# Editing a nanobody against a winged helix-turn-helix regulator

The target is a winged helix-turn-helix transcriptional regulator from Actinomycetota, or possibly one domain of it.

Target sequence: MTDDALERVGTALADPTRRRILLVLLDRGAYPAELADALGAGRTNISNHLACLRGCGLVRATREGRQVRYELSSPRLAHALADLIDLELEVEQHHNDLDGRG

The site is mostly helical. It combines hydrophobic residues (L23, V24, L26, A38, L39, A82, I85) with charged ones (R20, D27, E34, D37, D86), while loops supply R28 and E88.

Starting nanobody: QVQLVESGGGLVQAGDSLRVSCAGSGFITSRNALGWFRQAPGKEREFVASILLDDITLYADSVRGRFTISRDNAESMMYLQMNSLKPEDTAVYYCAARRASRLGSFLPGVWDYWGQGTQVTVSS

Predicted complex (target, then binder):
């Protein structure tokens, strides 16, 4: 499969729940129960999103007895996410301007 | 010079509740991750709770379900509501801040700004 990382990262970030999972994992590794608690989401919902993130290569899972700890798959991904968080975007004002200019 | 300043510590009995506050104009913003740490005598400073981007909250296992972290960016305040306090919660509590984009961990060494601490003592 020659899918590029850009598409996989972009797709994950567009989903609000997967984005929030990545934000937690940027801070620390976590168990699914901790993610569910932090995000106020159901455990099954979190597990489904983690499966998607793992399948796309964005997170990795380490078995610890009956629990599985998740973390970002690489330091390079962590740095990329950190840089995205620092972006300052200027949204064009005319998108909110209804005075008839266009 | 503006700094992080904790308040609200005190002496309480096991089972009581207490709220500690952190004032920090310029530091309590949406661009920073915010946290509470604590240090008992003779021990290393340990993570208690943090607020990340999008108001995601994280807690140490020992306090989950009993403590609630919150913030009010308009008032430049962060809070830690501590319920069902135990003698093991006795410590100096510190508020801390770091840029949200800094690669973080629950370790104190990655946090850039700290308050002076407020003592919380829980008697049995």
């Amino acid at each position: 499969m020659t899918d590029d990382a850009l598409e996989r990262v972009g797709t994950a970030l567009a989903d609000p729940t997967r984005r929030r999972i990545l934000l937690v994992l940027l801070d620390r590794g976590a168990y699914p129960a901790e993610l569910a608690d932090a995000l106020g989401a159901g455990r099954t919902n979190i597990s489904n999103h983690l499966a998607c993130l793992r399948g796309c290569g964005l997170v990795r899972a380490t078995r610890e007895g009956r629990q599985v700890r998740y973390e970002l798959s690489s330091p390079r991904l962590a740095h990329a996410l950190a840089d995205l968080i620092d972006l300052e975007l200027e949204v064009e004002q005319h998108h909110n301007d209804l005075d008839g200019r266009g | 010079q503006v700094q992080l300043v904790e308040s609200g510590g005190g002496l309480v009995q096991a089972g009581d509740s207490l709220r500690v506050s952190c004032a920090g104009s310029g530091f309590i913003t949406s661009r920073n991750a915010l946290g509470w740490f604590r240090q008992a005598p003779g021990k290393e400073r340990e993570f208690v709770a943090s607020i990340l981007l999008d108001d995601i909250t994280l807690y140490a296992d020992s306090v989950r379900g009993r403590f609630t972290i919150s913030r009010d960016n308009a008032e430049s305040m962060m809070y830690l509501q501590m319920n069902s306090l135990k003698p093991e919660d006795t410590a100096v509590y510190y508020c801390a801040a770091r840029r949200a984009s800094r690669l973080g961990s629950f370790l104190p060494g990655v946090w850039d700004y700290w308050g002076q601490g407020t003592q919380v003592t829980v008697s049995s």

Numbering runs sequentially along each chain and follows no antibody scheme. All structures and binding effects here are predicted by computation, and none is measured. Each variant is made from, and compared with, the working design, meaning the best so far.

## The helical face

Q: What does L58F+R98K, in CDR2 and CDR3, do to the starting nanobody?

A: It is predicted to be neutral and is not kept. Binder F58 retains target V24 but trades D27 for R28 and A38, while K98 preserves the salt bridge to D27. Elsewhere, binder I56 loses target L23 and binder S101 loses I85, so gains and losses may cancel.

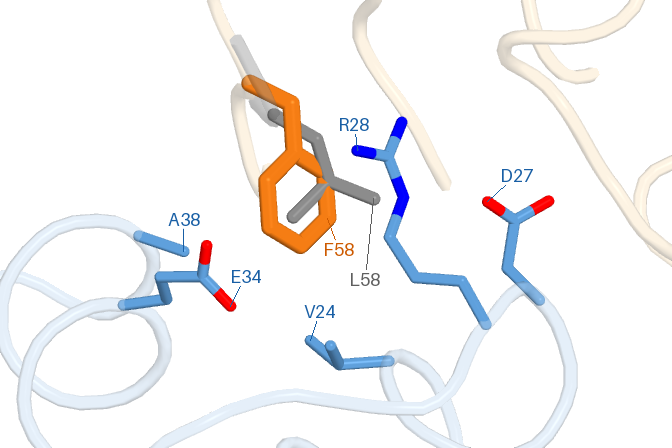
L58F is shown with the old side chain in gray, the new in orange, and target V24, D27, R28, E34 and A38 in blue. Each close-up shows one of several predicted models, with close polar atoms joined by dashes; only those that persist from model to model count as bonds in the text.

Q: How does L103P in CDR3 fare?

A: It scores far above the start and becomes the working design. Leucine rests against target L26, whereas proline lies against D27, and the backbone of binder G104 gains a hydrogen bond to D27. Proline's rigid ring may hold the loop in a suitable shape. Binder D54 also switches its salt bridge from target R20 to R19.

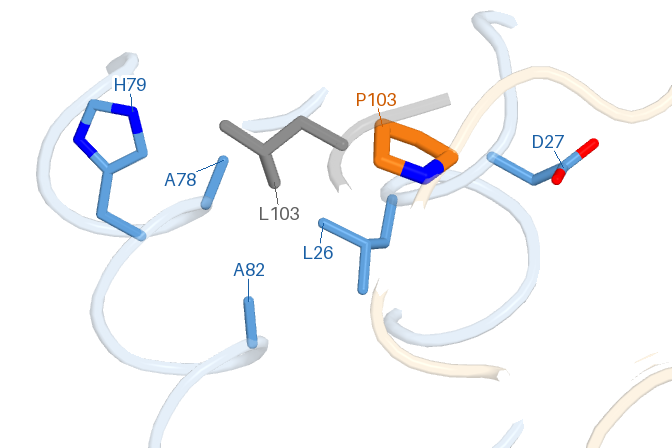
L103P is shown with target L26, D27, A78, H79 and A82.

Q: What about L53M+I56Q in CDR2?

A: The pair is expected to hurt greatly, and the variant cannot be reliably placed on the target. In the working design, L53 contacts target L23 and I85, and I56 nestles among R20, L23, V24, A38 and L39. Polar glutamine plausibly suits this greasy patch poorly, though neither edit is isolated.

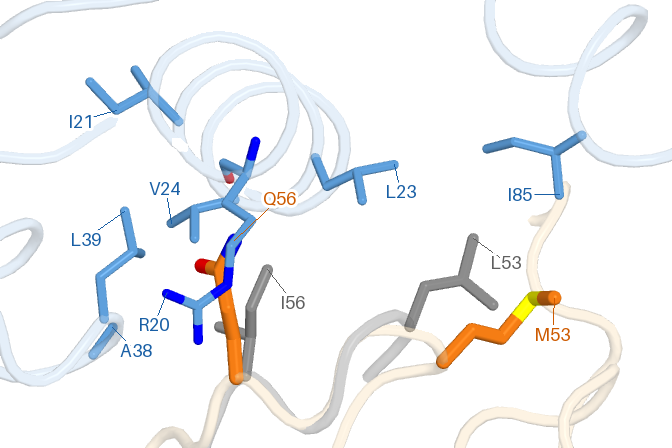
L53M+I56Q is laid onto the earlier design's pose, near target R20, L23, V24, L39 and I85.

Q: What follows from S105I in CDR3?

A: It scores far below the working design, with no dependable binding geometry. Serine hydrogen-bonds to target D27 through both backbone and side chain. Isoleucine lacks the hydroxyl and may crowd the loop.

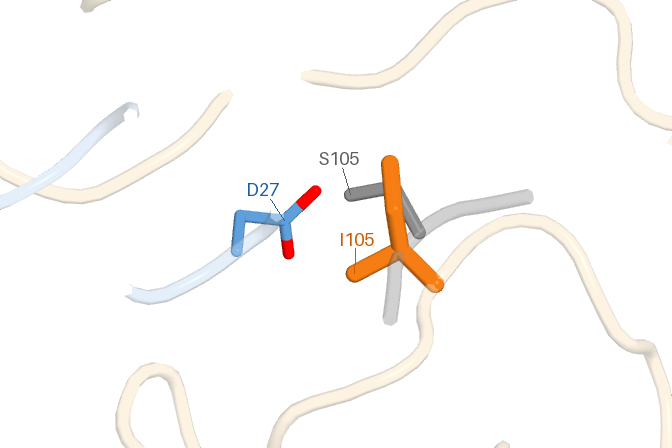
S105I is laid onto the earlier design's pose beside target D27.

## Around target D86 and D27

Q: What is the effect of R99K in CDR3?

A: The prediction is neutral, so R99 stays. Lysine forms the same salt bridge to target D86, suggesting that either positive side chain serves.

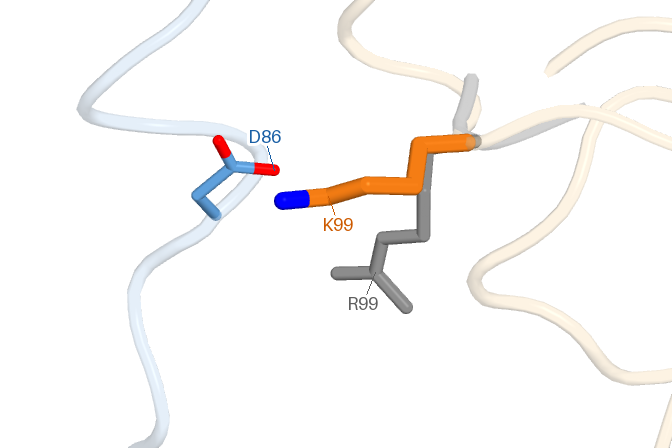
R99K is shown with target D86.

Q: How does R31M+S105N, in CDR1 and CDR3, compare?

A: It is predicted to be strongly deleterious. Methionine gives up arginine's hydrogen bonding to the backbone of target D86 and L87. Asparagine keeps the bonds to target D27 and presses against it, but binder L52 and R98 lose their contacts there. A new hydrogen bond from binder N32 to target D86 apparently does not compensate. Either edit could be responsible.

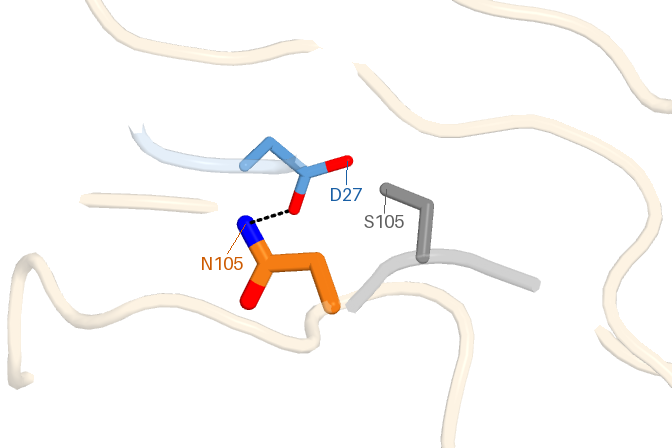
S105N is shown with target D27.

Q: What does R98K do by itself?

A: It is expected to help and joins L103P in the working design. Arginine forms a salt bridge with target D27, whereas lysine only grazes it. The contacts do not explain the gain.

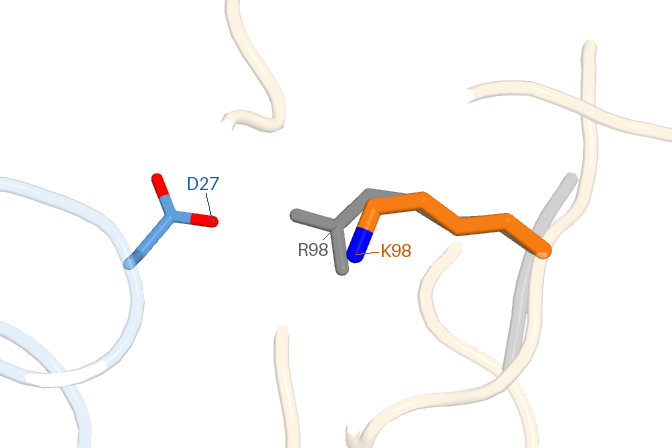
R98K appears beside target D27.

Q: And N32Y in CDR1?

A: It scores level with the working design and is set aside. Neither side chain makes a lasting target contact, which probably explains the indifference.

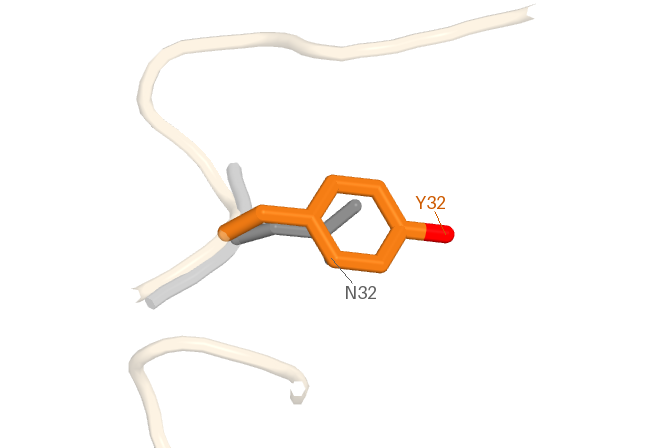
N32Y is shown with no target residue near enough to draw.

## Target A38, R28 and their neighbours

Q: What happens with T57V+A100E, in CDR2 and CDR3?

A: The variant scores below the working design. Before and after, position 57 only brushes target A38, and position 100 target I85. Glutamate might be unwelcome near acidic target D86, but the contacts reveal no cause and the edits are not separated.

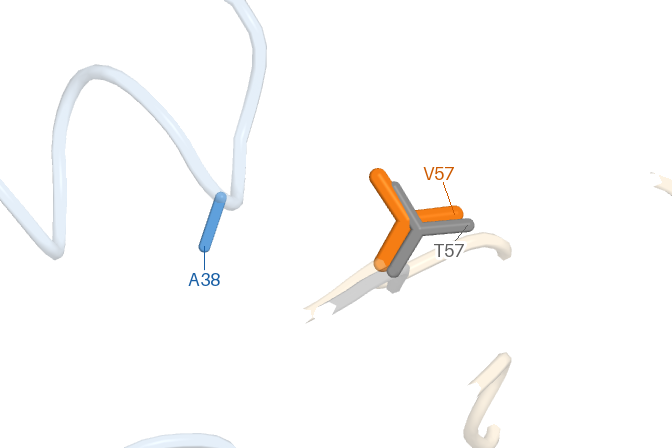
T57V is shown with target A38.

Q: How does F106Y in CDR3 fare?

A: It is predicted to be neutral, leaving the working design unchanged. Both rings lie against target R28, and the added hydroxyl finds no target partner.

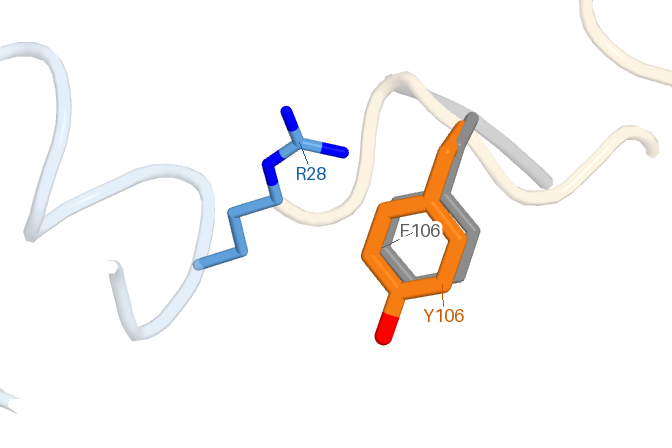
F106Y appears beside target R28.

Q: What does L52I in CDR2 do?

A: This edit is expected to hurt. Leucine leans on target D27, and isoleucine loses that contact. Binder L53 also loses target I85, and binder I56 loses V24. Branching nearer the backbone may shift CDR2, at a cost that new bonds from binder D55 to target R20 and binder T57 to target A38 do not repay.

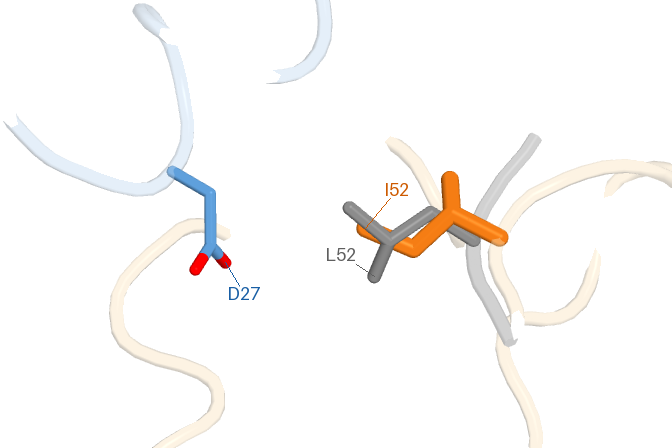
L52I is shown with target D27.

## CDR3 between target D27 and D86

Q: What about S105Y?

A: It scores far below the working design. Tyrosine keeps the backbone bond to target D27 and lies against D27 and R28, but serine's side-chain hydrogen bond is gone. Extra contact seems a poor substitute, even with binder K98 gaining a salt bridge to D27.

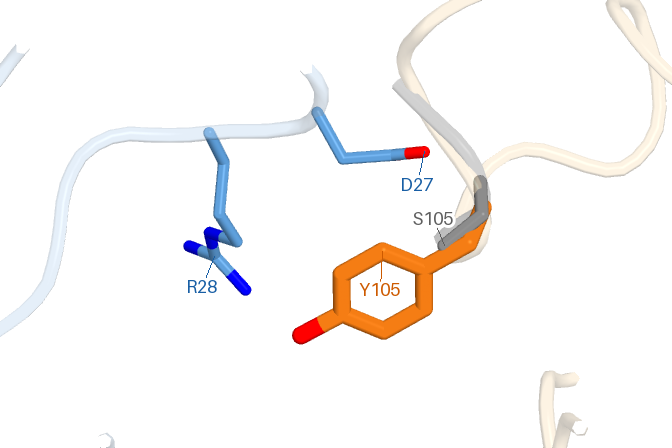
S105Y is shown with target D27 and R28.

Q: What is the effect of S101K?

A: It is predicted to be deleterious. Serine fits against target A82 and I85 and hydrogen-bonds to D86. Lysine keeps those neighbours and forms a salt bridge with D86 instead. The contacts show no obvious penalty, but confining a long, flexible side chain may be costly.

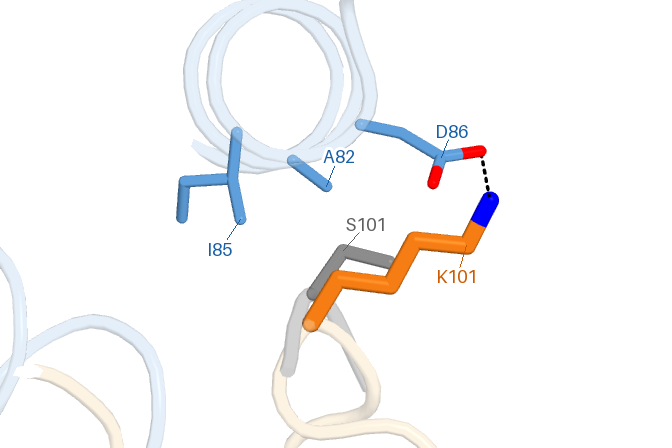
S101K is shown with target A82, I85 and D86.

Q: How does R99K behave now that K98 is present?

A: Again it scores about the same and is not adopted. The salt bridge to target D86 persists with either residue.

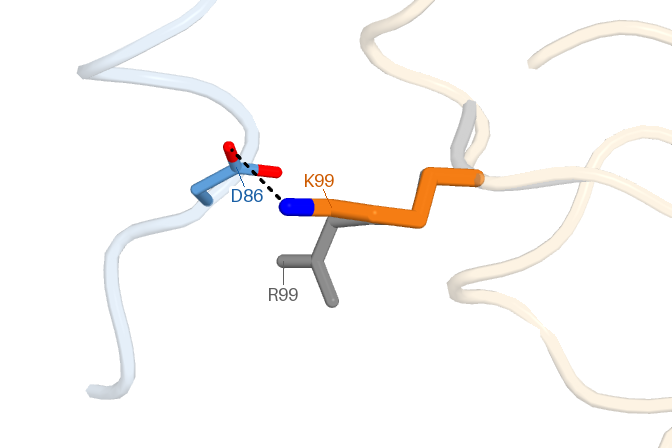
R99K appears beside target D86.

## Across the CDR2 and CDR3 contacts

Q: What follows from L58Q+S101F?

A: Together they are expected to hurt badly. Glutamine replaces leucine's light contacts with a hydrogen bond to target R28. Phenylalanine reaches target L26 and keeps I85, but loses A82 and the hydrogen bond to D86. This fits a preference for serine at 101, although L58Q may share the blame.

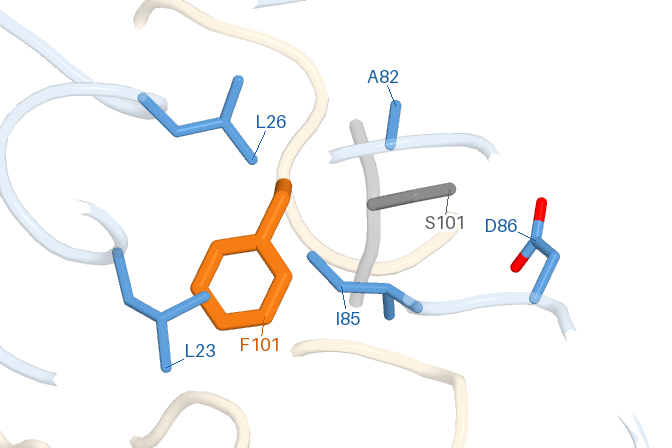
S101F is shown with target L23, L26, A82, I85 and D86.

Q: How does S105V compare?

A: Valine scores below serine. It keeps the backbone bond to target D27 but has no hydroxyl to offer the carboxylate. Binder G104 also loses its backbone-to-backbone bond with D27, and L52 its contact there. Even a modest nonpolar side chain seems to unsettle this network.

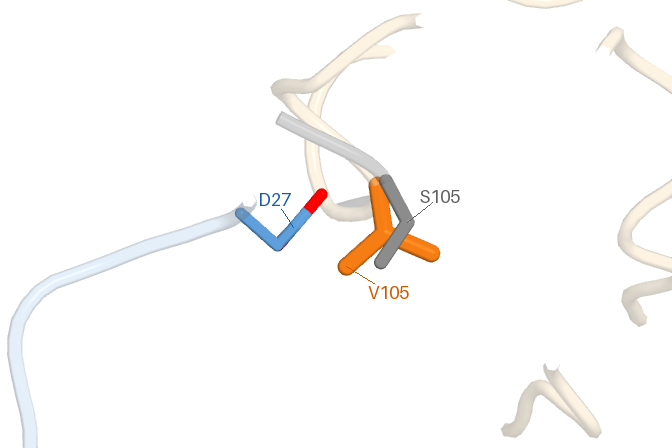
S105V is shown with target D27.

Q: What does T57A+F106Y do?

A: The pair is predicted to be beneficial and is carried forward. Position 57 still only skims target A38, and the ring at 106 stays against R28. Binder I56 gains target L39, and binder D54 moves its salt bridge from R19 back to R20. Because F106Y alone is neutral, T57A probably matters, alone or in combination, perhaps by letting CDR2 settle.

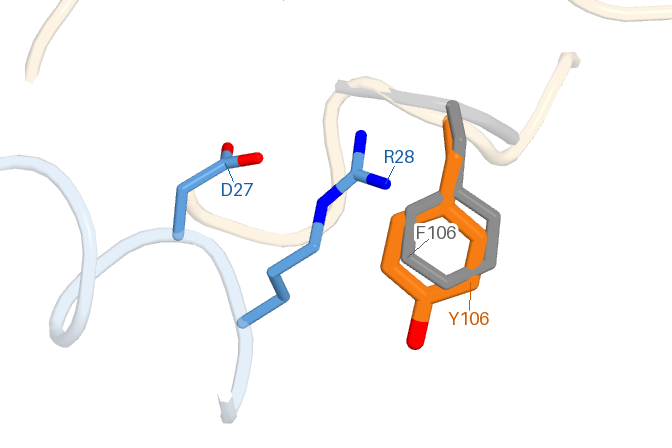
F106Y is shown with target D27 and R28.

## The whole interface

The best design overall is T57A+R98K+L103P+F106Y. It scores far above the start and has a confidently predicted interface.

Final sequence: QVQLVESGGGLVQAGDSLRVSCAGSGFITSRNALGWFRQAPGKEREFVASILLDDIALYADSVRGRFTISRDNAESMMYLQMNSLKPEDTAVYYCAAKRASRPGSYLPGVWDYWGQGTQVTVSS

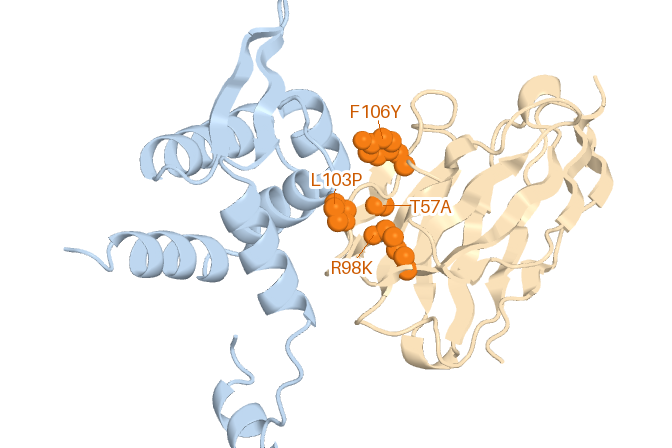
The final complex is shown with the target pale blue, the binder pale orange and side chains that differ from the start as orange spheres.

The predictions favor a CDR3 shaped around target D27, with proline at binder 103, backbone bonds from G104, and the small hydroxyl side chain of S105. An aromatic ring at 106 meets target R28, and lysine is preferred to arginine at 98. Target D86 is served by serine at binder 101 and either arginine or lysine at 99.

In CDR2, they favor leucine at 52, hydrophobic L53 and I56 over target L23, V24, L39 and I85, acidic D54 beside target R20, and alanine at 57 in company with Y106. They argue against larger or nonpolar residues at 105, bulk at 101, isoleucine at 52 and, less certainly, a polar residue at 56.